# Side-chain changes in a minibinder against a viral thiol oxidase

## The starting complex

The starting design was a 92-residue minibinder, modelled with its second and third helices against a thiol oxidase from a viral metagenome (possibly one domain of the enzyme). All structures and effects on binding described here came from computation, not experiment.

Target: MSPSNWGPPIWTFFHTLAEKINEETFQSVFPILFNYIRRICTVLPCPECSQHATRFLAKVNPAGVRDKNDFRNIMCIFHNAVNRRKNKPLFDSNNLTATYGFNNVIATYNNFVASFHTKGNMNLLAETFQRQLLMSEFRKWFLTNIRFFIPKQIPSQ

Starting design: SEREELEEEFKETIESLIEFVKKAKSLSEETKEQLINDLDAIMIFFEDLIEVMKDEERGERVLKSVLEFLLEYLEDYGESLEEMVEKNKKKQ

Residues numbered above 100 belong to the target, and all others to the binder. On helix 2, Phe45 rested against Ile106, Tyr109, Phe142, Leu143 and Ile146. Asp48 and the loop residue Glu56 formed salt bridges with Arg139 and Lys140, respectively. On helix 3, Val62 and Val66 met Thr144, Ser65 hydrogen-bonded to Arg147, and Phe69 and Tyr73 reached Ile150. Each variant was made from, and compared with, the best design so far, termed the template.

## Helix 2 and the adjoining face of helix 3

Taken alone, Phe45→Gln was predicted to bind the target far less tightly than the template. No reliable binding pose emerged. A flexible, polar amide was probably a poor substitute for an aromatic ring among the largely nonpolar side chains around Phe142 and Leu143.

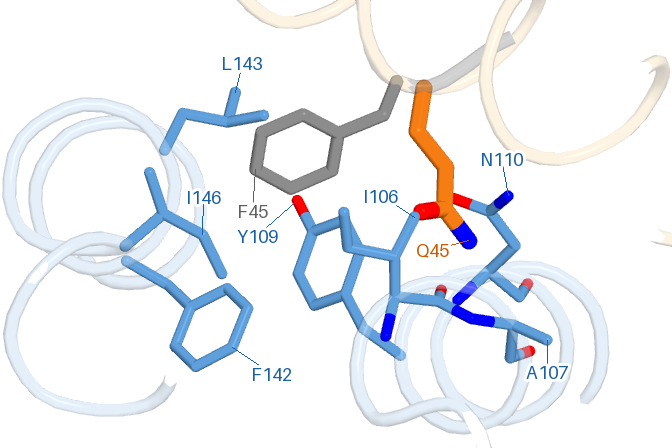
Phe45→Gln, laid onto the template's pose near Ile106, Tyr109, Phe142, Leu143 and Ile146, with the old side chain gray, the new one orange and target residues blue. In every panel, a dashed line is a polar contact in that particular model; only those that persist from model to model count as bonds in the text.

Asp48→Gln + Glu56→Asp + Val62→Tyr yielded a binder with a much weaker predicted grip. Neutral Gln48 gave up the Arg139 salt bridge and only grazed the target, whereas Asp56 still paired with Lys140. Tyr62 added a hydrogen bond to the Thr144 backbone, but Val66 lost its contact with Thr144 and Ser65 a hydrogen bond to Arg147. Either the missing charge or the bulkier ring could have contributed.

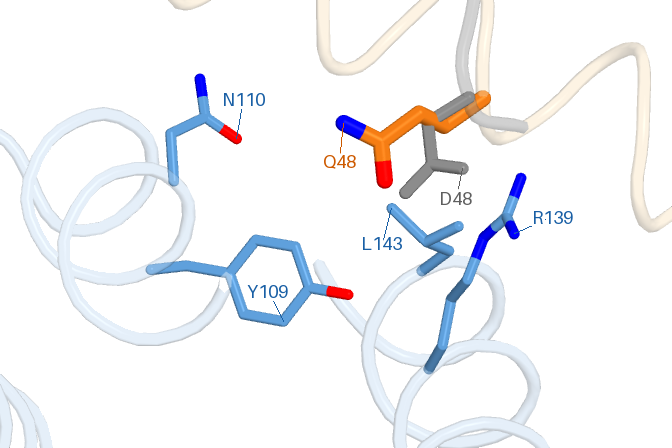
Asp48→Gln, shown with target Tyr109, Asn110, Arg139 and Leu143.

The model suggested that Ser65→Asp + Glu83→Arg + Met84→Leu left recognition about unchanged. Despite its complementary charge, Asp65 merely brushed Arg147, to which serine had hydrogen-bonded. Neither Arg83 nor Leu84, farther along helix 3, engaged the target steadily. The template was retained.

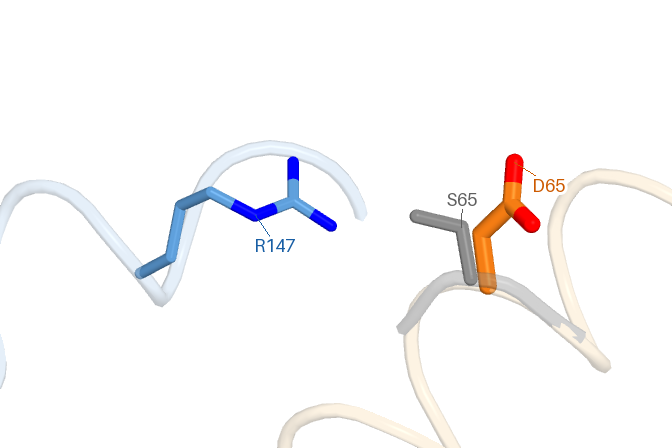
Ser65→Asp, shown with target Arg147.

The Ile44→Leu + Val62→Phe + Phe69→Ile variant was expected to bind less tightly. Leu44 largely withdrew from Asn110, while Phe62 kept the Thr144 contact. The smaller Ile69 still met Arg147 but no longer reached Ile146 or Ile150. This lost nonpolar coverage was a plausible cause, although Met53, Glu56 and Ser65 also lost contacts.

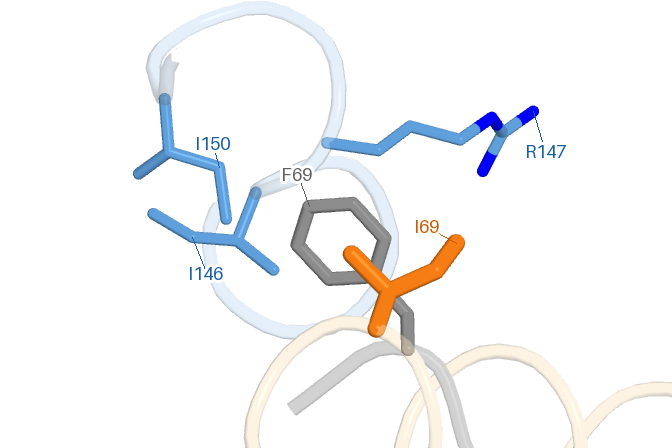
Phe69→Ile, shown with target Ile146, Arg147 and Ile150.

Phe45→Tyr + Val52→Tyr + Met84→His produced a far looser grip in the predictions. Tyr45 hydrogen-bonded to the backbone of Phe142 and Leu143 but lost Tyr109. Tyr52 kept valine's contact with Lys140 but not with Leu143, and His84 gained a hydrogen bond to the Gln157 backbone. The new polar contacts apparently did not offset the disturbed packing, though no single mutation could be blamed.

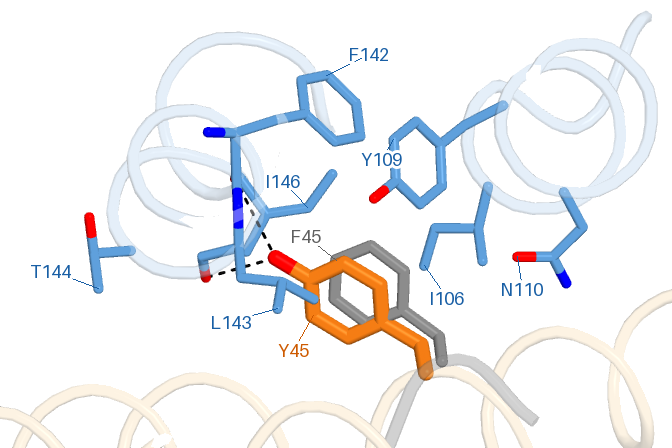
Phe45→Tyr, shown with target Ile106, Tyr109, Phe142, Leu143 and Ile146.

According to the model, Asp48→Trp + Glu56→Gln + Phe69→Trp severely hindered recognition. The complex could not be placed with confidence. The mutations removed the charges that had paired with Arg139 and Lys140 and introduced two large indole rings, so both lost attraction and crowding were possible.

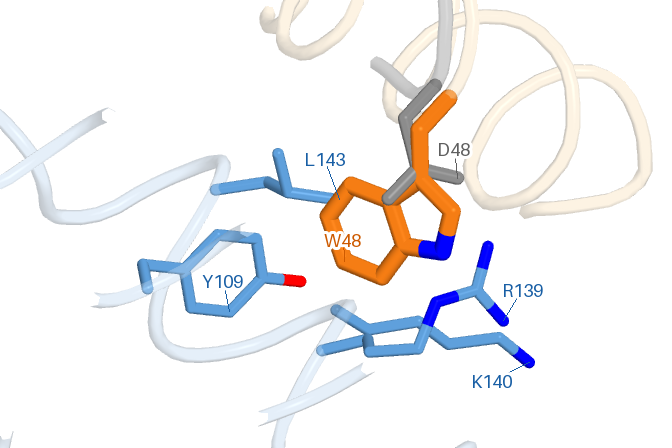
Asp48→Trp, laid onto the template's pose beside target Tyr109, Arg139, Lys140 and Leu143.

On its own, Phe45→Asn was predicted to bind far less tightly. As with glutamine, no dependable pose was found. The agreement between these single mutations suggested that the patch spanning Ile106 to Ile146 needed a large hydrophobic partner.

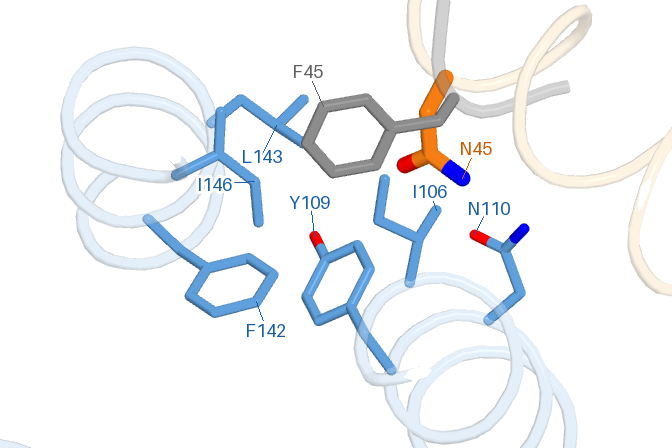
Phe45→Asn, shown with target Ile106, Tyr109, Phe142, Leu143 and Ile146.

Ala41→Val + Tyr77→Lys + Ser80→Leu gave a binder with a greatly weakened computed grip. Its position on the target was uncertain. In the template, Ala41 lay against Ala107 with a backbone hydrogen bond to Asn110, Tyr77 rested on Ile154, and Ser80 skimmed that same residue. A β-branched valine may have crowded the close approach of helix 2, but the loss of the Tyr77 ring could also have mattered.

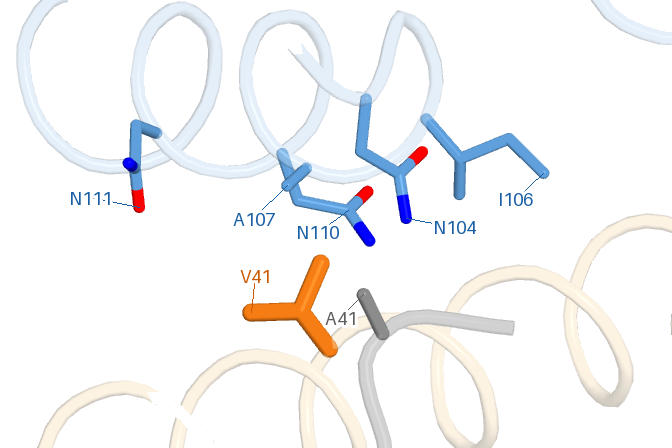
Ala41→Val, shown with target Asn104, Ile106, Ala107, Asn110 and Asn111.

The model suggested that Val52→Thr enhanced recognition. Threonine, similar in shape to valine, preserved the packing on Lys140 and Leu143 and added a hydrogen bond to Arg139. Elsewhere, Asp38 gained a hydrogen bond to Asn104. A compact side chain with both a methyl and a hydroxyl seemed to suit this border between nonpolar and charged surface. This variant became the template.

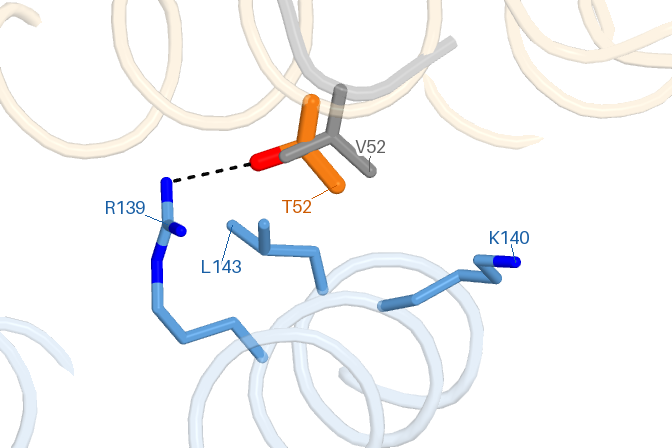
Val52→Thr, shown with target Arg139, Lys140 and Leu143.

## Helix 3 and the periphery

Taken alone, Ser65→Pro was predicted to bind about as tightly as the new template, which was kept. Proline made no steady target contact, and serine's hydrogen bonds to Arg147 disappeared. Together with the Asp65 variant, this implied that those bonds contributed little.

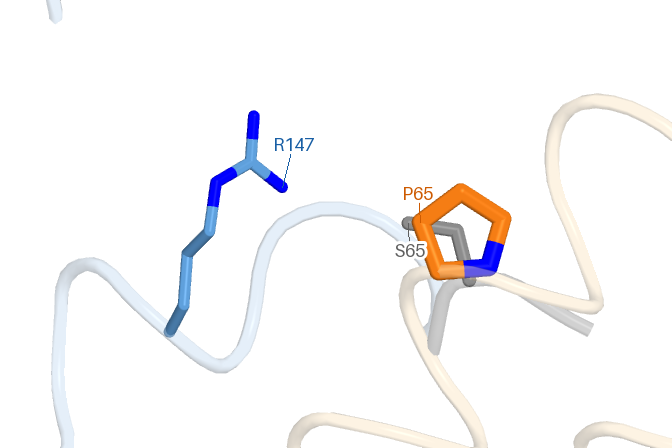
Ser65→Pro, shown with target Arg147.

Tyr73→Arg yielded a binder expected to grip about as firmly, and was not adopted. Arginine still lay against Ile150, presumably through its aliphatic stem. The loss of Phe69's contact with Ile146 and of the backbone hydrogen bond between Ser65 and Arg147 carried no evident cost.

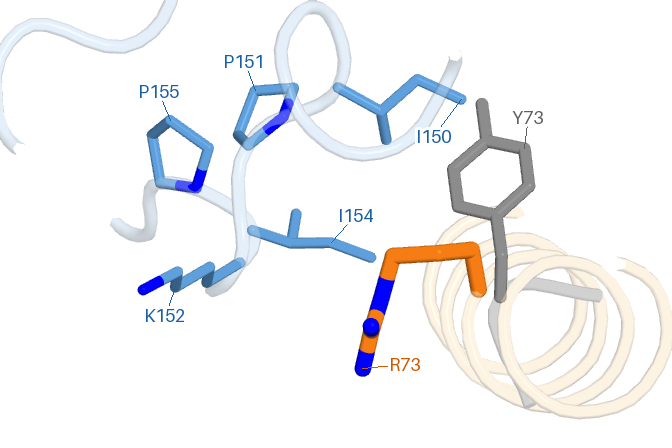
Tyr73→Arg, shown with target Ile150, Pro151, Lys152, Ile154 and Pro155.

In the model, Ser26→Ala + Arg58→Asn + Met84→Leu had little effect on recognition. The loop positions 26 and 58 lacked steady target contacts before and after, and Leu84 only grazed Ser156. These sites appeared peripheral, and the template stood.

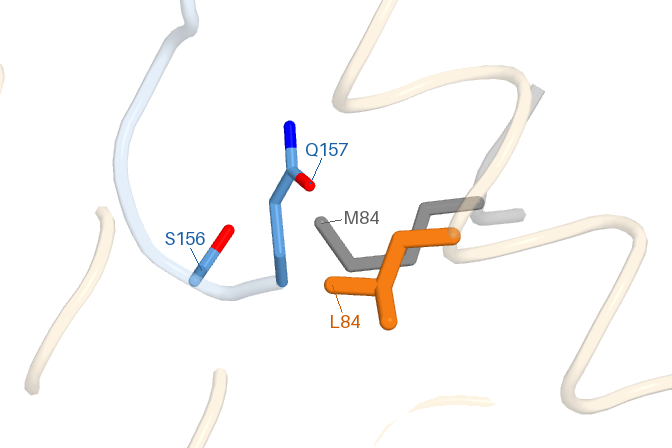
Met84→Leu, shown with target Ser156 and Gln157.

## The surfaces around Leu143 and Ile150

The Leu49→Ile + Ser65→Met + Met84→Arg variant was predicted to bind far less tightly. Ile49 still met Leu143, neither Met65 nor Arg84 held a target contact, and Asp38 lost its hydrogen bond to Asn104. Because losing the Ser65 bonds had been tolerated before, the contacts did not readily explain so large a decline. Branching at position 49 may have altered the fit, but was not tested separately.

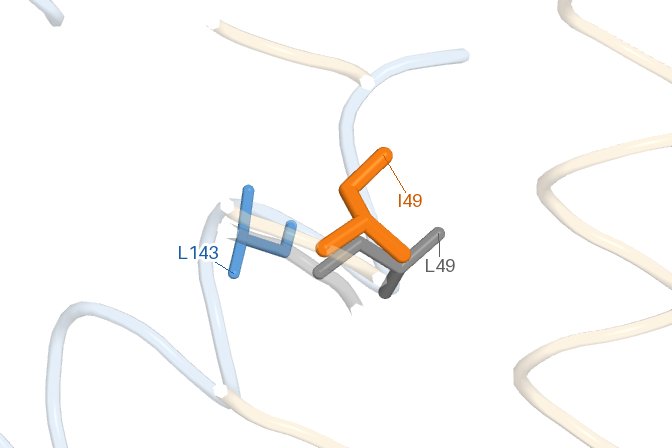
Leu49→Ile, shown with target Leu143.

Tyr73→Phe resulted in a weaker computed grip. The ring stayed on Ile150, and Phe69 lost Ile146, but that loss had also occurred with Arg73 and so could not by itself account for the outcome. Tyrosine and arginine both end in polar groups, which this edge of the interface may have preferred.

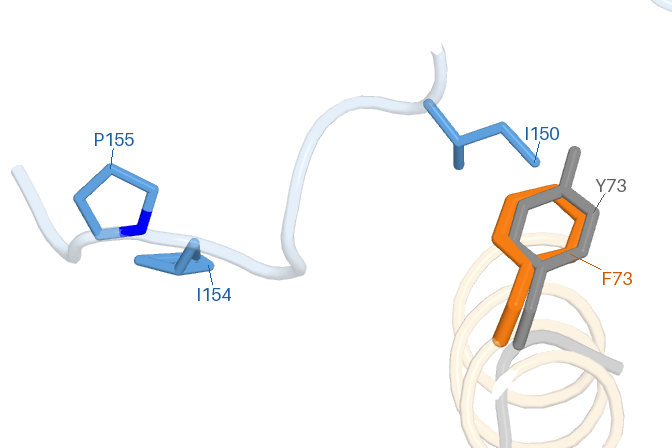
Tyr73→Phe, shown with target Ile150, Ile154 and Pro155.

The model indicated that Met53→Phe + Glu83→Arg + Met84→Leu improved recognition. Near the end of helix 2, methionine had touched Thr144, whereas Phe53 packed on Lys140 and Leu143. Glu56 lost its packing on Lys140 but kept the salt bridge. Arg83 and Leu84 made no steady target contacts and had appeared earlier in a neutral variant, making the new ring the likeliest, though not isolated, source of the gain. All three mutations were carried forward.

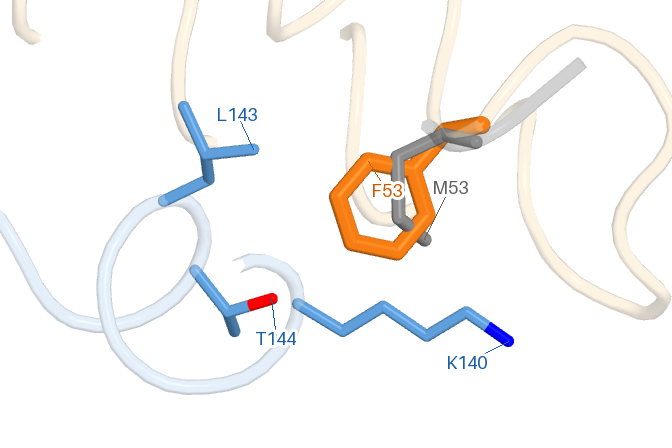
Met53→Phe, shown with target Lys140, Leu143 and Thr144.

## The complete interface

The best design combined Val52→Thr + Met53→Phe + Glu83→Arg + Met84→Leu. It was predicted to bind far better than the starting design, and its interface was modelled with confidence.

Final design: SEREELEEEFKETIESLIEFVKKAKSLSEETKEQLINDLDAIMIFFEDLIETFKDEERGERVLKSVLEFLLEYLEDYGESLERLVEKNKKKQ

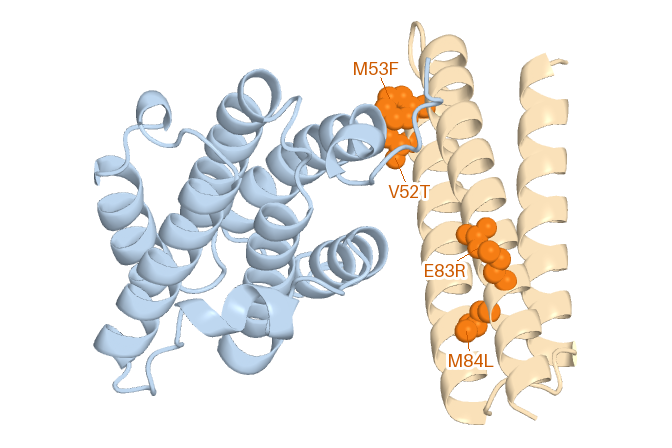
The final complex, with the target pale blue, the binder pale orange and side chains that differ from the start as orange spheres.

Overall, the predictions favored a hydrophobic center with a polar rim. The clearest preference was for phenylalanine at binder position 45, against target Ile106, Tyr109, Phe142, Leu143 and Ile146. Around Leu143, they favored a compact threonine at 52 that also reached Arg139, and probably an aromatic ring at 53. Position 73 did better with tyrosine or arginine than with phenylalanine, while the contact between Ser65 and Arg147 appeared dispensable.

Less directly, variants with several mutations supported keeping a small residue at 41, leucine at 49, valine at 62, phenylalanine at 69, and acidic side chains at 48 and 56 opposite Arg139 and Lys140. The changes to avoid were polar amides at 45 and, more tentatively, loss of the charge at 48 or bulky rings at 48, 52 and 62.